# A Nanobody at the Loop and Helix of a Glycoside Hydrolase

The surface covered by this nanobody, on a glycoside hydrolase from Desulfobulbales, comprised a tryptophan-bearing loop, neighboring strands and a helix.

Target, possibly one domain of the protein: MIRVLTLAMLVLAGGCGRQTVEPPTHLLSLGLSQSEVKTRLLSQYVTWQGVPYRNGGQGRRGLDCSAFVQLTYQQKFGLKLPRTTEQQANLGGLITNSGLRPGDLIFFKTGWNDRHIGIYLEKYRFIHVSTTVGVTISKMTDPYWYERYWQARRVFN

Starting nanobody: QVQLQESGGGLVQPGGSLRLSCIASGRNFDDYDMGWFRQVPGKERTFVSGISRSGRFTYYVNSVKGRFTISRDRAKNTVYLQMNSLKPEDTAVYYCAARDFYTDEPYWGQGTQVTVSS

The two are predicted to dock like this:
């Protein structure tokens, strides 16, 4: 959280610009309010909560973080996303100086080559597949996630 | 950008120990995840160990867990790899690596040779 704000302030203060590249000026429009997006995400959470993490998994016996994102976007928004976290990290517009909103994809670095993805809900909470408890809601403000936060991407308006 | 200089390699007997150091110069050392990779002639460079920007989280390839310890000293802009219980299979050129946490841009040192002779 603080590092995201610091990065944004440094960019505004004329530091060497990452994220000064404007993301694509148009995003897909689904005609959904933020409240409607949040409701659909909570519905997905109720349906899938506690389903365990399984690397490469795609179903009720277990799924990984990017599979859950892919499934959720298909089922709740009718959007087909690529399968892997790496591919998903390049989608949409980069959110660097804007407030996060429901549906934004949020990315963390959990190891040198390891990336993790979740879907932003509200109030710095996100839905994802935890390696320890399965599909759950976690807080970006928890020290573990705070230190590992990397970027956010917005796929639709 | 950051420049990396490794030191501490050498020749050691099996079961011995070495401590590698990597001094980073340039700005914003605290913005980098740091790591060590190694390369055996004729093979690709492979991950050995990594440490987060704050130093609170460390990562190891399975073959070195319990034998190698990565640490960083933020005041000295230095990363260490303590290598204990060395085996001939650990023989390689060891490279220090830095990755800008926000841009994902990697930087590499020139490497230091570690030789474990039987």
């Amino acid at each position: 959280m603080i590092r995201v704000l610091t990065l944004a302030m440094l960019v505004l203060a004329g530091g060497c610009g990452r994220q000064t590249v404007e993301p694509p000026t148009h995003l897909l429009s689904l005609g959904l309010s933020q409240s409607e997006v949040k409701t659909r995400l909570l519905s997905q959470y109720v349906t899938w909560q506690g389903v365990p993490y399984r690397n490469g998994g795609q179903g009720r016996r277990g799924l990984d973080c990017s599979a859950f994102v892919q499934l959720t976007y298909q089922q709740k928004f009718g959007l087909k996303l690529p399968r892997t976290t790496e591919q998903q990290a390049n989608l949409g517009g980069l959110i660097t100086n804007s407030g996060l909103r429901p549906g934004d994809l949020i990315f963390f670095k959990t190891g040198w080559n390891d990336r993790h993805i979740g879907i932003y809900l509200e109030k710095y909470r996100f839905i994802h597949v935890s390696t320890t408890v399965g599909v759950t809601i976690s807080k970006m403000t928890d020290p573990y996630w705070y230190e590992r936060y990397w970027q956010a991407r917005r796929v639709f308006n | 950008q950051v420049q990396l200089q490794e030191s501490g390699g050498g020749l050691v007997q099996p079961g011995g120990s070495l401590r590698l150091s990597c001094i980073a110069s340039g700005r914003n050392f605290d913005d980098y995840d740091m790591g060590w990779f190694r390369q055996v002639p004729g093979k690709e460079r492979t991950f050995v160990s990594g440490i987060s920007r704050s130093g609170r989280f460390t990562y190891y390839v399975n073959s070195v867990k319990g034998r190698f310890t990565i640490s960083r000293d933020r005041a000295k802009n230095t990363v260490y790899l303590q290598m204990n219980s060395l085996k001939p299979e650990d023989t390689a050129v060891y490279y220090c690596a830095a990755r800008d946490f926000y841009t994902d841009e990697p930087y590499w040192g020139q490497g230091t040779q570690v030789t474990v002779s039987s």

The target loop presented Trp112, flanked by Lys109 and Arg115, while the helix offered Tyr144, Glu147 and Arg148. Numbering is sequential along each chain and follows no antibody scheme. All structures and binding changes were computed, not measured in a laboratory. Each variant was made from the best design so far, called the parent.

## Around the tryptophan loop

The first variant combined Y59L and T103R. Binder Tyr59 had rested against target Thr110 and Gly111, whereas Thr103 had no steady partner. The pair was predicted to underperform the parent and was dropped. No reliable bound arrangement emerged; leucine may have covered the loop less well than a flat ring.

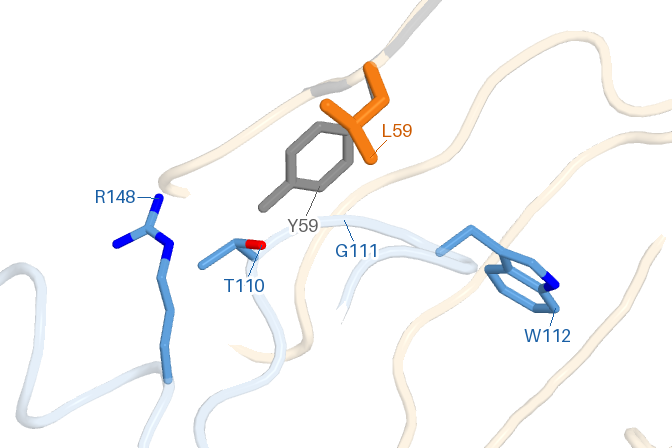
Y59L overlaid on the parent's pose, with the old side chain gray, the new one orange, and target Thr110, Gly111, Trp112 and Arg148 blue. Each close-up shows one of several predicted models, with close polar atoms joined by dashes; the text follows the consensus of the predictions, so the two can differ.

D33V and T103D replaced binder Asp33, which grazed target Trp112, and the unengaged Thr103. This variant was expected to bind more weakly than the parent and was set aside. Its placement was uncertain, so contacts offered no explanation.

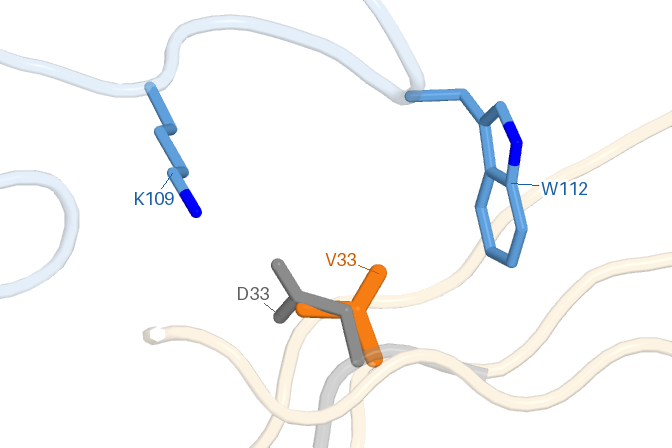
D33V beside target Lys109 and Trp112.

T103D was next paired with R99V. Binder Arg99 had lain against target Trp112, close to the like charge of target Arg115. The change hurt predicted binding and was discarded. No dependable complex resulted, but any relief of repulsion may have been outweighed by poorer coverage of the indole ring or by the added aspartate.

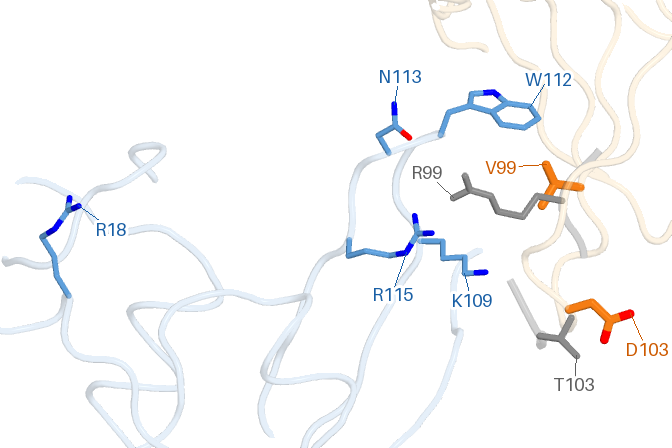
R99V and T103D with target Lys109, Trp112, Asn113 and Arg115.

## CDR2 along the helix

R27L and F57Y altered binder Arg27, which made no lasting contact, and Phe57, which leaned on target Tyr144, Glu147 and Arg148. The computed result was a likely improvement, and this variant became the parent. Tyr57 kept those contacts and added a hydrogen bond to the backbone of target Tyr144, while binder Asp33 settled against target Trp112. Since Leu27 remained unengaged, the new hydroxyl was a plausible cause, though it was not tested alone.

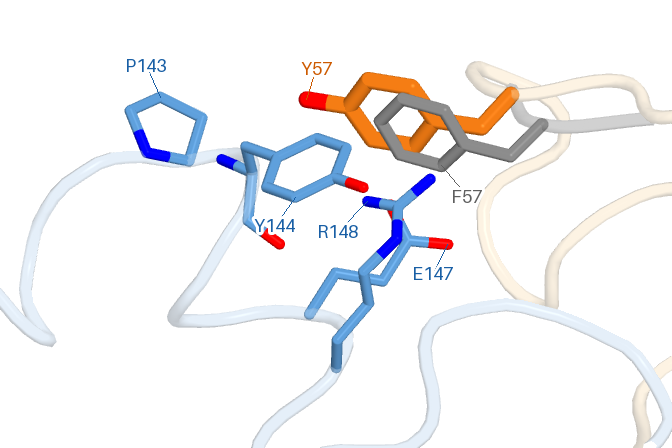
F57Y with target Pro143, Tyr144, Glu147 and Arg148.

S52G and R56L replaced two partners of target Glu147: the hydrogen-bonding Ser52 and the salt-bridging Arg56. With both applied, modelled binding was roughly maintained, and the parent was retained. Gly52 only brushed the glutamate and Leu56 had no steady contact, but binder Ser54 now nestled against it. The remaining CDR2 contacts may have sufficed to hold the carboxylate.

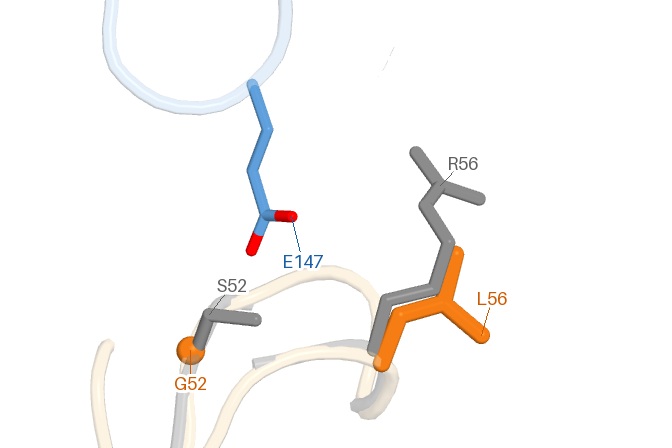
S52G and R56L near target Glu147, with the parent overlaid on the variant's pose.

D33S and Y57F shortened the binder side chain against target Trp112 and removed the hydroxyl bonded to target Tyr144. The prediction was strongly unfavorable, and neither was kept. Ser33 scarcely reached the tryptophan, and Phe57 lay on the helix without its hydrogen bond. Binder Arg53 and Arg99 also lost bonds to the backbones of target Glu147 and Trp112, respectively, suggesting that both parts of the site had loosened.

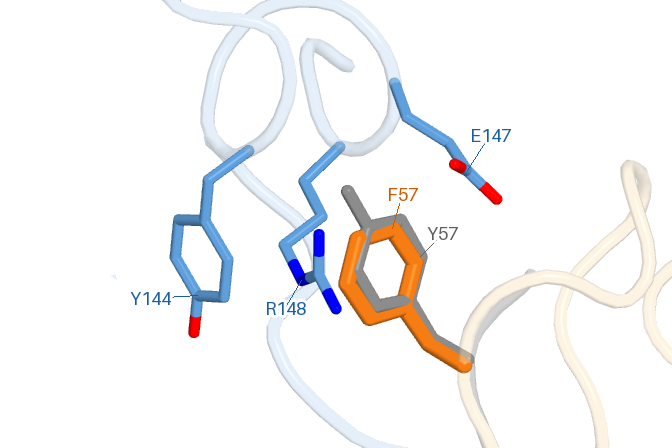
Y57F near target Tyr144, Glu147 and Arg148, with the parent overlaid on the variant's pose.

## CDR3 across the loop and strands

R99T and Y102W changed binder Arg99, which covered target Trp112 and bonded to its backbone, and Tyr102, whose backbone bonded to target Trp150. In the prediction, this set fell far short of the parent and was dropped. It could not be placed reliably. Threonine, like valine earlier, may have been too short at position 99, although the bulkier Trp102 could also have interfered.

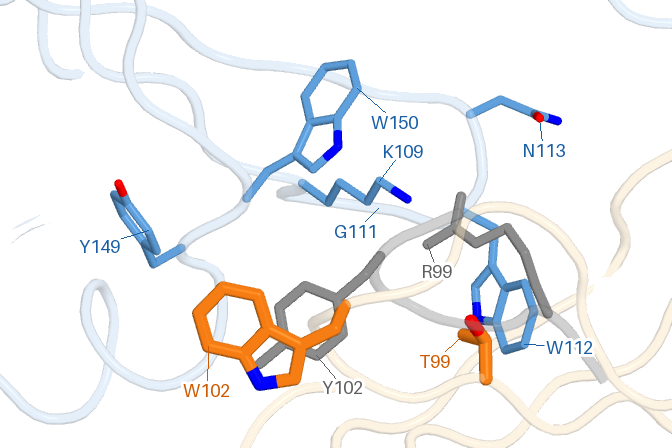
R99T and Y102W with target Gly111, Trp112, Tyr149 and Trp150.

D33A and F101M replaced binder Asp33, against target Trp112, and Phe101, which sat among target Lys109, Arg148, Tyr149 and Trp150 and bonded through its backbone to the lysine. This binder was expected to bind far more weakly, so the parent stood. Its geometry was unresolved; flexible methionine may have been a poor substitute for a rigid ring among aromatic and cationic neighbors.

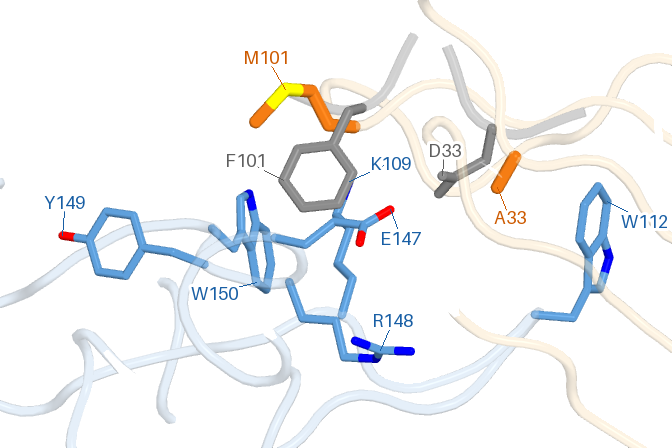
F101M and D33A with target Lys109, Trp112, Arg148, Tyr149 and Trp150.

F101W enlarged that same ring, while D104L removed the binder's salt bridges to target Lys109 and Arg115. Together they greatly hurt computed binding and were rejected. No credible pose was found. Crowding at position 101, loss of charge pairing, or both could have been responsible.

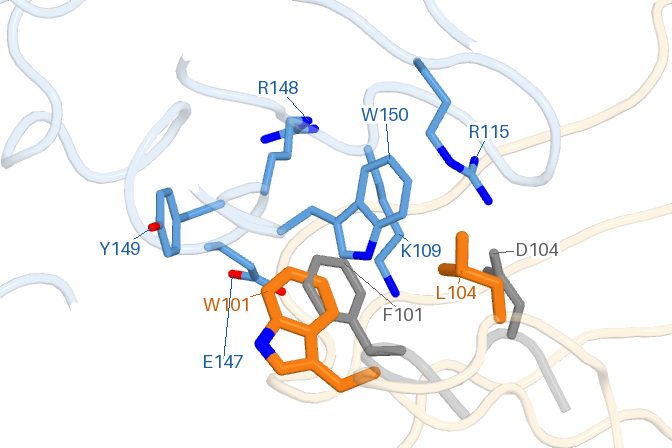
F101W and D104L with target Lys109, Arg115, Arg148 and Trp150.

L27R restored the binder's original arginine and came with P106R; neither Leu27 nor Pro106 had touched the target consistently. The pair was predicted to be an improvement and became the parent. Arg106 hydrogen-bonded to target Asn113, Arg27 stayed unengaged, and binder Tyr102 lost its backbone bond to target Trp150. The long reach of Arg106 probably extended the hold on the loop, though its effect was not isolated.

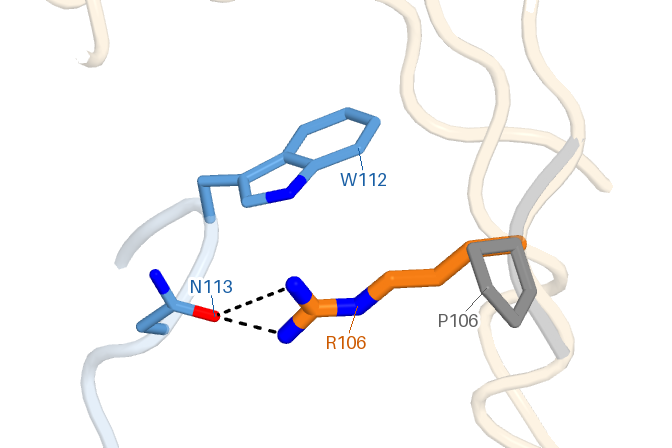
P106R near target Trp112 and Asn113, with the parent overlaid on the variant's pose.

## Polar contacts from helix to loop

R53K altered binder Arg53, hydrogen-bonded to target Glu147, and D104N neutralized the partner of target Lys109 and Arg115. With these applied, predicted binding was sharply reduced, and the parent remained. The new contacts were indeterminate. Asparagine preserves aspartate's size, so this result and D104L together hinted that the charge mattered, although each came with another substitution.

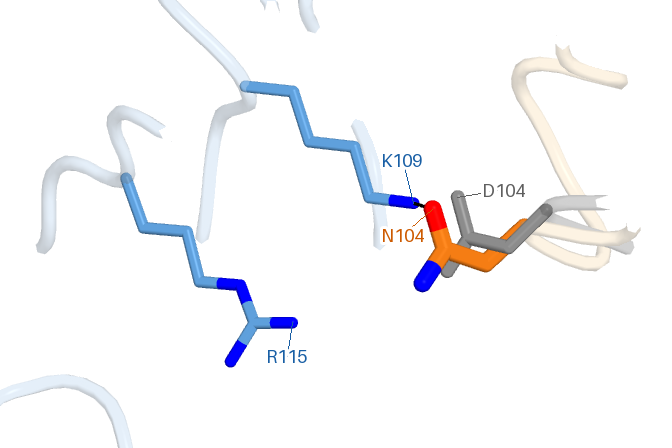
D104N beside target Lys109 and Arg115.

S54Y and Y59F changed binder Ser54, hydrogen-bonded to target Glu147, and Tyr59, which lay on target Thr110 and Gly111 and by now bonded to target Arg148. The computed verdict was strongly unfavorable, and the variant was discarded. No trustworthy pose emerged; tyrosine may have been too large for the serine's place.

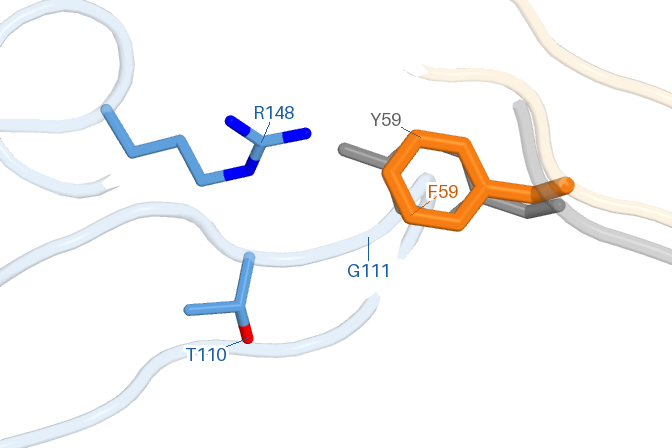
Y59F with target Thr110, Gly111 and Arg148.

Y59F was then combined with R99E. Binder Arg99 had covered target Trp112 and bonded to the backbones of target Gly111 and Trp112. This set was predicted to outperform the parent and replaced it. Phe59 lay against target Thr110, Gly111 and Arg148, and Glu99 still touched the tryptophan, now joined by binder Arg106. Target Arg148 gained a salt bridge to binder Asp33, although it lost contact with binder Tyr57 and neared the like charge of binder Arg53.

Glutamate may have suited this positively charged surface while remaining long enough to reach the indole. Because Phe59 was tolerated here, S54Y became the likelier cause of the preceding setback.

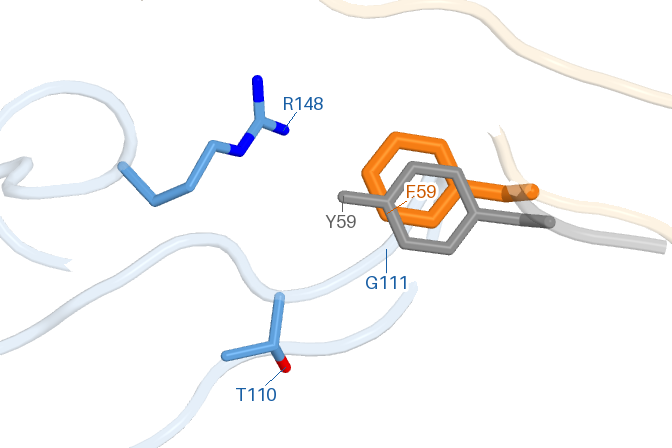
Y59F beside target Thr110, Gly111 and Arg148.

## Small residues facing Trp112 and Glu147

G35L added bulk at binder Gly35, which just reached target Trp112, and Y57D replaced the ring resting on target Tyr144 and Glu147. The variant was expected to bind much more weakly and was not kept. Its position was uncertain. Leucine may have crowded the tryptophan, while aspartate would have brought a negative charge near the glutamate.

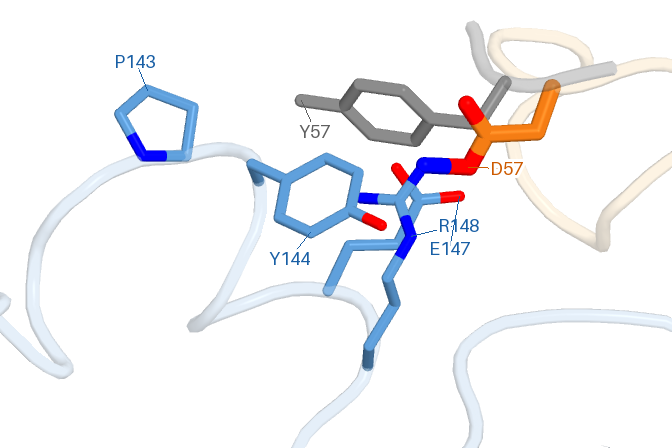
Y57D with target Pro143, Tyr144, Glu147 and Arg148.

S52H and R106L replaced binder Ser52, bonded to target Glu147, and Arg106, which engaged target Trp112 and Asn113. The change severely hurt modelled binding and was dropped. No convincing complex was obtained. Since glycine had been tolerated at position 52, histidine's bulk or the loss of the arginine seemed a better explanation than the missing serine hydroxyl.

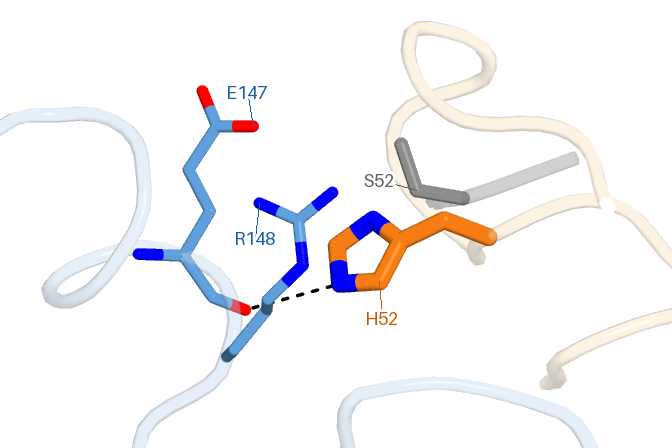
S52H beside target Glu147 and Arg148.

## The interface as a whole

The best design carried F57Y, Y59F, R99E and P106R. It was predicted to bind far better than the start, with moderate confidence in the modelled interface.

Final nanobody: QVQLQESGGGLVQPGGSLRLSCIASGRNFDDYDMGWFRQVPGKERTFVSGISRSGRYTFYVNSVKGRFTISRDRAKNTVYLQMNSLKPEDTAVYYCAAEDFYTDERYWGQGTQVTVSS

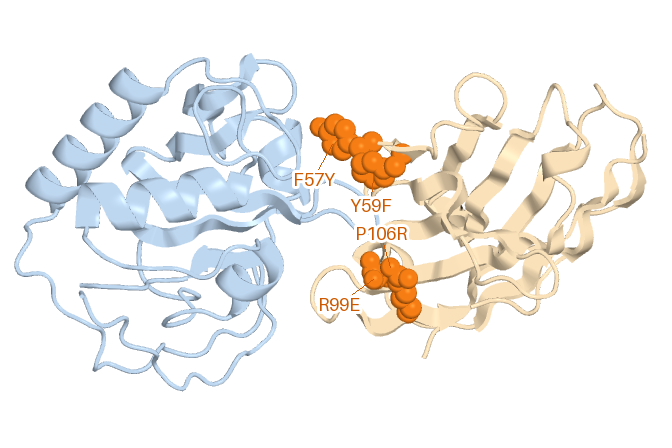
The final complex, with the target pale blue, the binder pale orange and side chains differing from the start as orange spheres.

The predictions favored surrounding target Trp112 with the binder's framework rings Phe37 and Phe47, small Ala97, and Asp33, Glu99 and Arg106, the last also reaching target Asn113. They favored acidic side chains at binder positions 33 and 104 to pair with the target's basic residues, and phenylalanine at 59 and 101 for broad packing. Along the helix they favored binder Tyr57, offering both a ring and a hydroxyl, with Ser52, Arg53 and Ser54 hydrogen-bonding to target Glu147; the salt bridge from binder Arg56 appeared dispensable.

Because substitutions came in pairs, each positional preference remained an inference. Within that limit, the predictions argued against bulk at binder positions 35, 52 and 54, short branched residues at 99, loss of the rings at 57, 59 and 101, and neutral residues at 33 or 104.